# Mutating an antibody Fv against a bacterial HD domain-containing protein

An arginine projects from a helix of the target, a bacterial HD domain-containing protein, offering a charged tip and a long aliphatic stem. Beside it lie a patch of phenylalanine, leucine and methionine and a glycine-rich loop.

Target sequence: MSSGLSQRFEDALTFTARLHATQTRKGTEIPYIAHLLAVASLVITHGGDQDEAIAGLFHDTIEDQGGRPTWEMIRAQFGERVAAIIDGCTDTDVQLKPPWRERKERYLHHLRAASPSVKLVAAAVCEV

Starting Fv: VH: EVQLVQSGAEVKKPGESLKISCKGSGYSYGVQFISWVRQMPGKGLEWMGFILLDFGIGNYAPSFQGQVTISADKSISTAYLQWSSLKASDTAMYYCARIELKDKSYFMDSWGQGTLVTVSS VL: DIQMTQSPSSLSASVGDRVTITCRASQSIDKYLAWYQQKPGKAPKLLIYAASTLQSGVPSRFSGSGSGTDFTLTISSLQPEDFATYYCQQSFTLPFTFGQGTKVEIK

All structures and binding outcomes here come from prediction, and none is measured. Binder residues are marked VH or VL, and unmarked residues belong to the target. Numbering is sequential along each chain.

## Round 1: VH G30A/V31K, VL T93L/F96Y

VH V31 rests against F15, R18 and L19, and VL F96 against P69. VH G30 grazes R18, while VL T93 grazes R68, P69 and E72.

Predicted binding is greatly reduced, and no reliable complex emerges. Burying lysine in a nonpolar patch is a plausible cause, though it is not isolated.

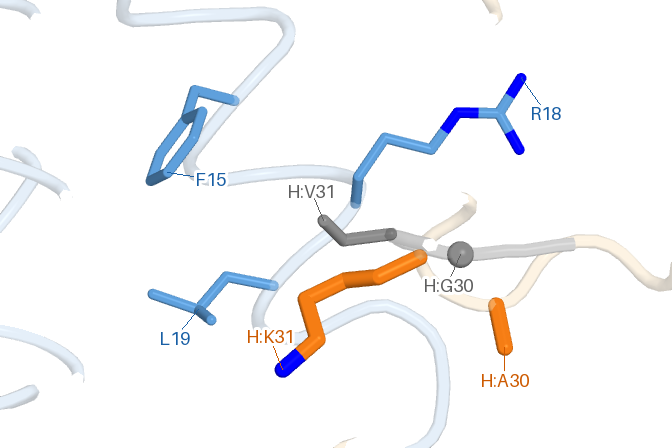
VH V31K/G30A beside F15, R18 and L19, with old side chains gray, new ones orange and target residues blue. Here and below, any dashes link polar atoms that lie close in one sampled model; the description keeps to bonds found in a majority of the models.

## Round 2: VH Y106W

In the starting design, VH Y106 lies against G66, P69 and M73 and hydrogen-bonds to T70.

The mutation is predicted to be beneficial and gives the new running best. Tryptophan contacts G66, P69 and T70 and hydrogen-bonds to the G66 backbone. VH L52 gains M73, and VH L101 and VH K104 gain G66, although the lysine loses its D64 contact and E63 backbone bond. The broad indole probably suits the backbone that glycine leaves exposed.

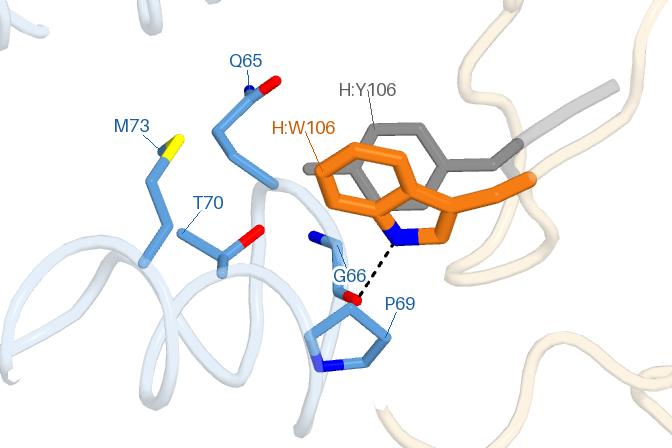
VH Y106W with Q65, G66, P69, T70 and M73.

## Round 3: VH G30Y/L52Y/K104I, VL L94K

The VH G30 backbone bonds to R18, and VH L52 touches F15 and M73. VH K104 pairs with E63 alongside G66 and G67, while VL L94 meets P69 and E72.

The calculation strongly disfavors this set and yields no dependable pose. Crowding by the tyrosines or loss of the salt bridge may contribute.

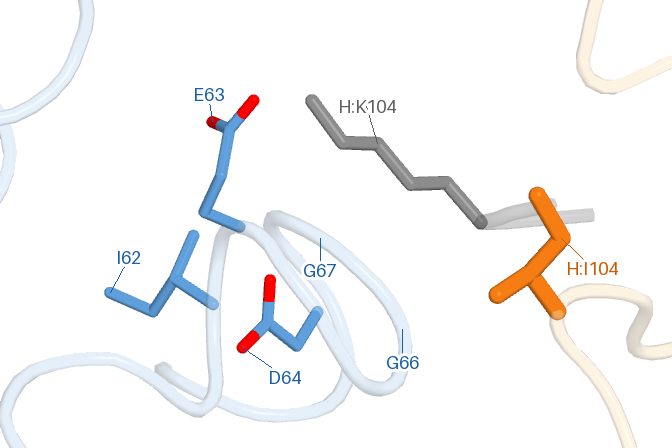
VH K104I, laid onto the earlier pose, with I62, E63, D64, G66 and G67.

## Round 4: VH V31A/D54P/L101I, VL F96Y

VH V31 covers F15, R18 and L19, and VH D54 forms a salt bridge with R18. VH L101 contacts Q65 and G66, and VL F96 contacts P69.

Predicted affinity falls steeply, and the binder's placement becomes uncertain. The set may strip both packing and charge pairing from R18.

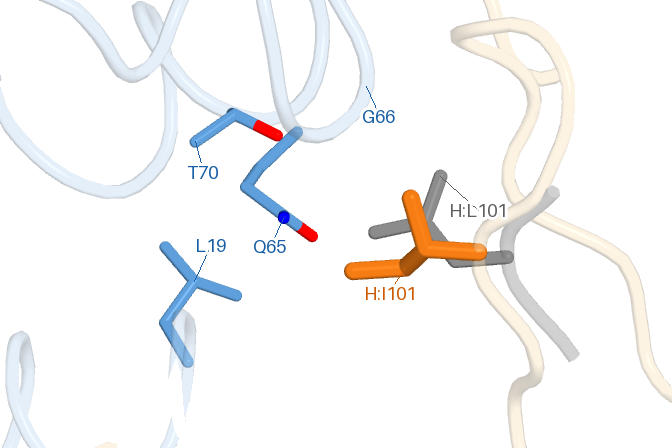
VH L101I with L19, Q65, G66 and T70.

## Round 5: VH G30R/D54H/F55W/L101V

R18 engages the VH G30 backbone and the VH D54 carboxylate. VH F55 lies over T14, F15 and R18, and VH L101 against Q65 and G66.

These mutations are predicted to be highly deleterious. Tryptophan spreads across D11, F15, M73, Q77 and F78, but the other new residues only skim the target. Its wider reach apparently cannot offset the weakened hold on R18 and the loop.

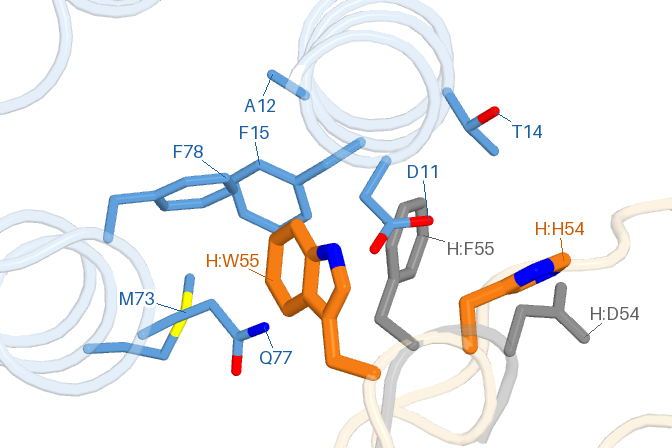
VH F55W/D54H with D11, A12, T14, F15, M73, Q77 and F78, the old binder laid onto the new pose.

## Round 6: VH Y29L/L52E/D54L, VL S91E

VH Y29 leans on R18 and A21, and VH L52 on F15 and M73. VH D54 pairs with R18, and VL S91 brushes P69.

Predicted binding is reduced. VH L29 retains A21, VH L54 touches R18 without a salt bridge, and both glutamates make only marginal contact. VH I57 gains F15 and M73, but a carboxylate beside that nonpolar surface is probably costly, as is the lost ion pair.

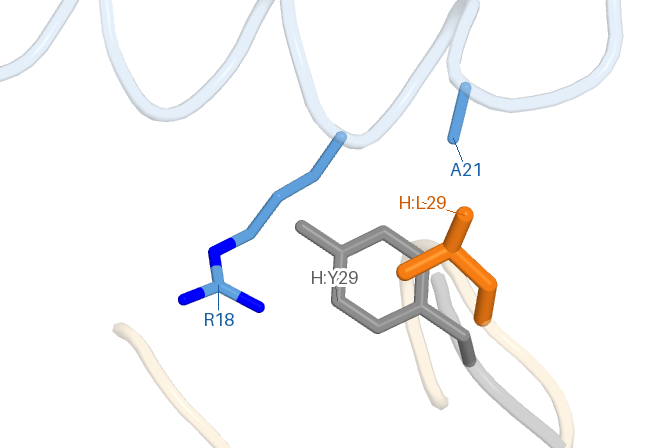
VH Y29L with R18 and A21.

## Round 7: VH G30T

VH G30 hydrogen-bonds to R18 through its backbone.

Threonine is disfavored by the calculation. The bond gives way to a glancing contact, while VH Y29 loses A21 and VH F55 loses R18. In this sequence context, a branched residue may disturb the local loop geometry.

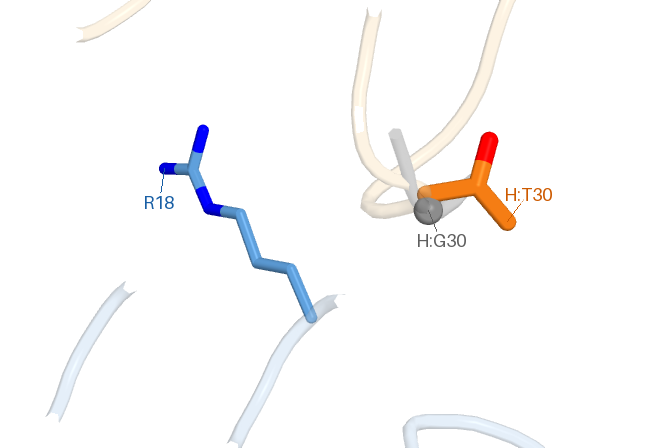
VH G30T beside R18.

## Round 8: VH G30T/V31L/F33V/I57T

VH G30 bonds to R18, and VH V31 covers F15, R18 and L19. VH F33 touches M73, and VH I57 touches Q77.

Predicted affinity rises, and this variant becomes the running best. VH L31 and VH V33 keep their predecessors' partners, VH T57 adds a hydrogen bond to Q77, and VH F55 trades R18 for D11 and Q77. Because VH G30T alone is disfavored, its companions presumably outweigh or accommodate it, perhaps through the new bond or a better leucine fit.

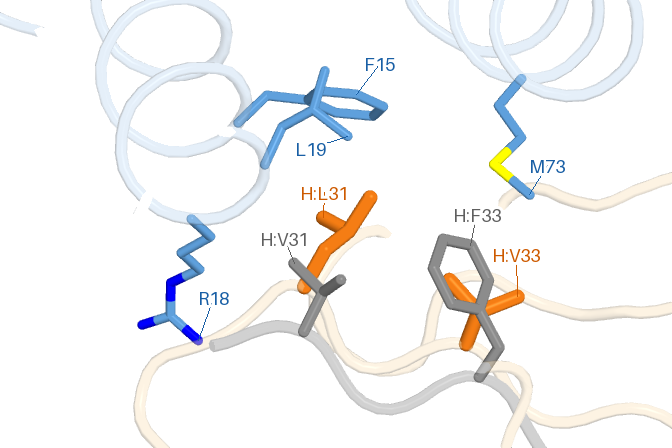
VH V31L/F33V with F15, R18, L19 and M73.

## Round 9: VH Y29W/L31V/F55Y, VL L94S

VH Y29 touches A21, and VH L31 spans F15, R18 and L19. VH F55 meets D11, T14, F15 and Q77, while VL L94 meets P69 and E72.

The result is a large drop in predicted affinity. VH W29 leaves A21, VH V31 keeps only F15, VH Y55 loses T14 and VL S94 loses P69. Thinner packing across the site is the likely reason.

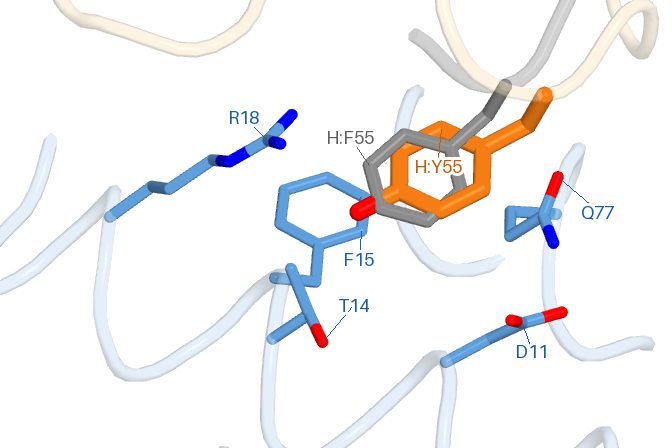
VH F55Y with D11, T14, F15, R18 and Q77.

## Round 10: VH D54R/T57K/L101F, VL L94T

VH D54 pairs with R18, and VH T57 bonds to Q77. VH L101 contacts Q65, and VL L94 contacts P69 and E72.

Predicted binding is sharply reduced. In a shifted pose, VH R54 pairs with D11 and VH F101 reaches L19 as well as Q65, but VH K57 disengages and VL T94 merely grazes E72. The new contacts seem poor substitutes for the original ones.

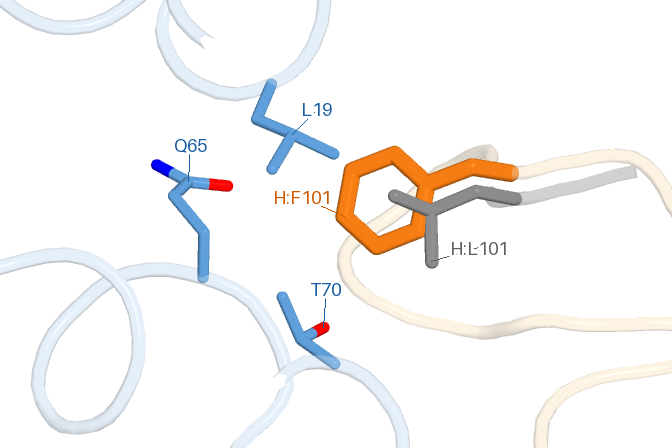
VH L101F with L19, Q65 and T70, the old binder laid onto the new pose.

## Round 11: VL F92Y

VL F92 lightly touches R68 and P69.

The mutation is predicted to be neutral and is not kept. Tyrosine makes the same faint contacts, suggesting that its hydroxyl finds no useful partner.

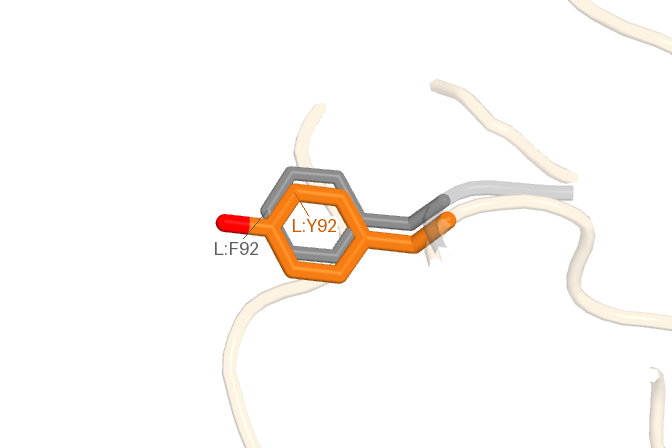
VL F92Y, with no target residue near enough to be drawn.

## Round 12: VH Y29P

VH Y29 rests on A21.

Predicted binding is essentially unchanged, and the running best stands. Proline only brushes R18 and A21, so the aromatic ring appears dispensable.

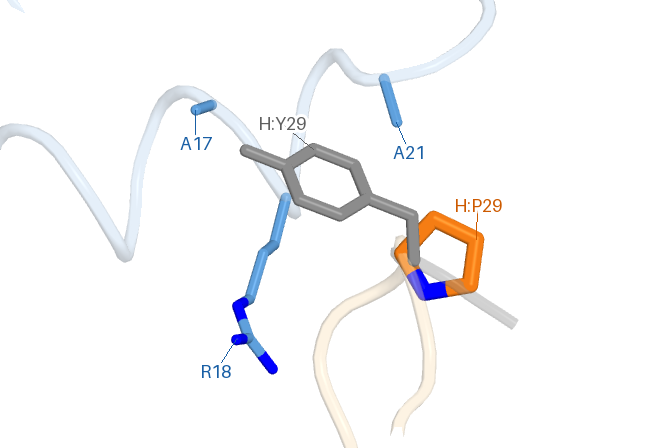
VH Y29P with A17, R18 and A21.

## Round 13: VH T57N/G58S, VL F92N/L94Y

VH T57 bonds to Q77, and VL L94 lies against P69 and E72. VH G58 skims A76, and VL F92 skims R68 and P69.

This combination is strongly disfavored by the calculation. VH N57 touches Q77 without bonding, VL Y94 keeps only E72, and the other new residues make little or no contact. Losing the Q77 bond and P69 packing may explain the decline.

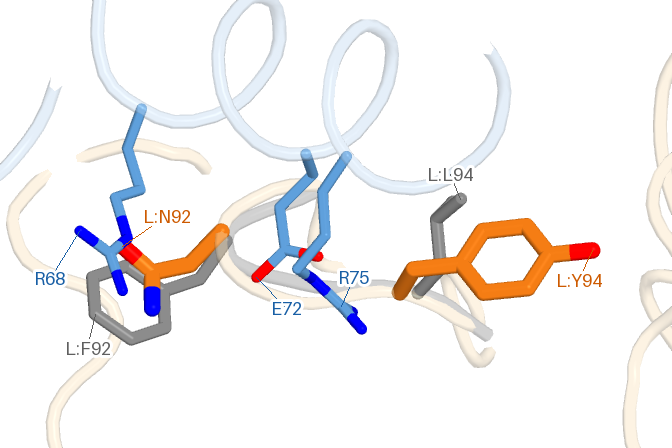
VL L94Y/F92N with R68, E72 and R75, the old binder laid onto the new pose.

## Round 14: VH S28G/Y29P/G58P, VL Y32K

VH Y29 contacts A21, and VH G58 grazes A76. Neither VH S28 nor VL Y32 touches the target consistently.

Predicted binding is improved, making this the running best. VH P29 sits on A21, VL K32 brushes G66 and G67, and VH G28 and VH P58 make no lasting contact. These contacts do not explain the gain, which might reflect altered loop conformations.

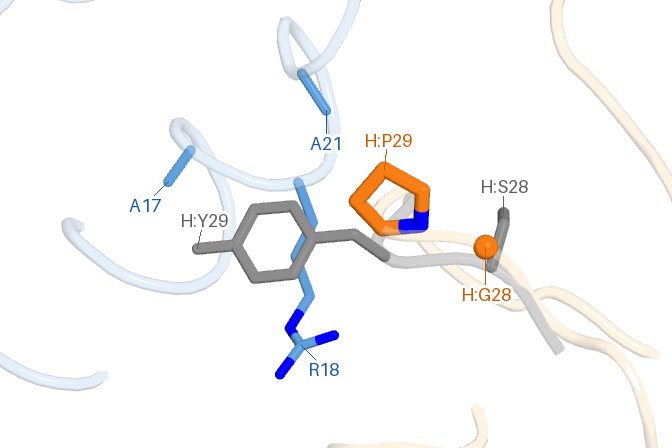
VH Y29P/S28G with A17, R18 and A21.

## Round 15: VH F55R/S105E, VL S91N/F92L

VH F55 covers D11, T14, F15 and Q77. Fainter contacts link VH S105 to G66, VL S91 to P69, and VL F92 to R68 and P69.

Predicted affinity falls far below that of the running best. VH R55 forms a salt bridge with D11 but abandons T14 and F15, while the other positions stay peripheral. Lost aromatic packing is a likely cause, though it is not tested alone.

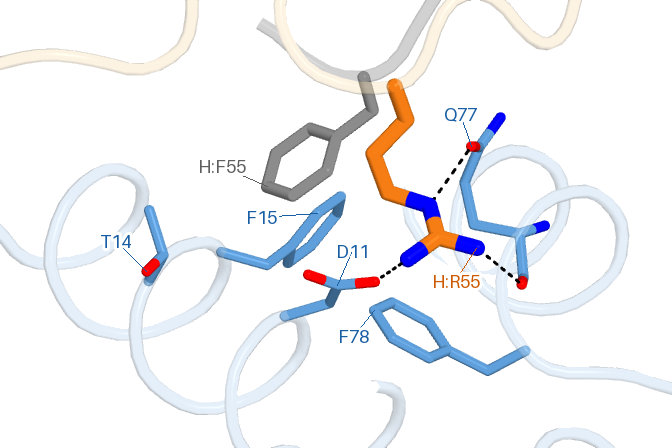
VH F55R with D11, T14, F15, Q77 and F78.

## The final design and what the predictions favor

The overall best comes from round 14 and has much better predicted binding than the start. It carries VH S28G/Y29P/G30T/V31L/F33V/I57T/G58P/Y106W and VL Y32K.

Final Fv: VH: EVQLVQSGAEVKKPGESLKISCKGSGYGPTLQVISWVRQMPGKGLEWMGFILLDFGTPNYAPSFQGQVTISADKSISTAYLQWSSLKASDTAMYYCARIELKDKSWFMDSWGQGTLVTVSS VL: DIQMTQSPSSLSASVGDRVTITCRASQSIDKKLAWYQQKPGKAPKLLIYAASTLQSGVPSRFSGSGSGTDFTLTISSLQPEDFATYYCQQSFTLPFTFGQGTKVEIK

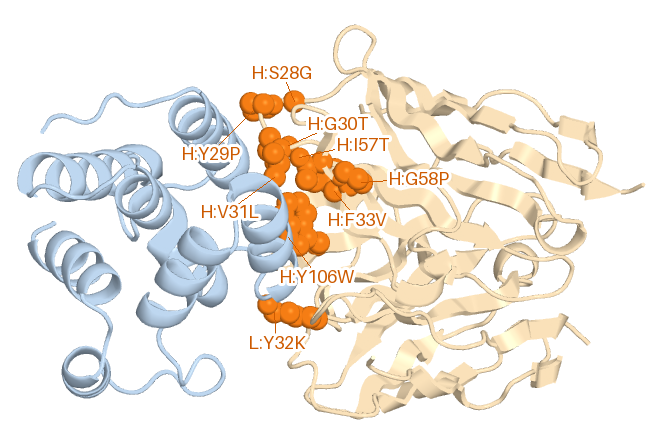
The final complex, with the target pale blue, the binder pale orange and side chains that differ from the start as orange spheres.

The predictions favor nonpolar cover over F15, L19 and M73, supplied by VH L31, VH V33, VH F50, VH L52 and VH F55. Tryptophan at VH 106, the only mutation predicted to help on its own, links that patch to G66 and P69 and bonds to T70 in the final model. VL L94 and VL F96 also enclose P69, and VH L101 rests on Q65.

Around this core, the calculation favors matched polar partners: an acid at VH 54 for R18, a small hydroxyl side chain at VH 57 for Q77, and lysine at VH 104 near E63 and D64. VH 29 tolerates proline, and VL 92 tolerates tyrosine.

The predictions argue against placing charge at VH 31, VH 52 or VH 55, removing the R18 salt bridge, or replacing VL L94. Each of these changes appears only alongside other mutations, so its individual cost remains an inference.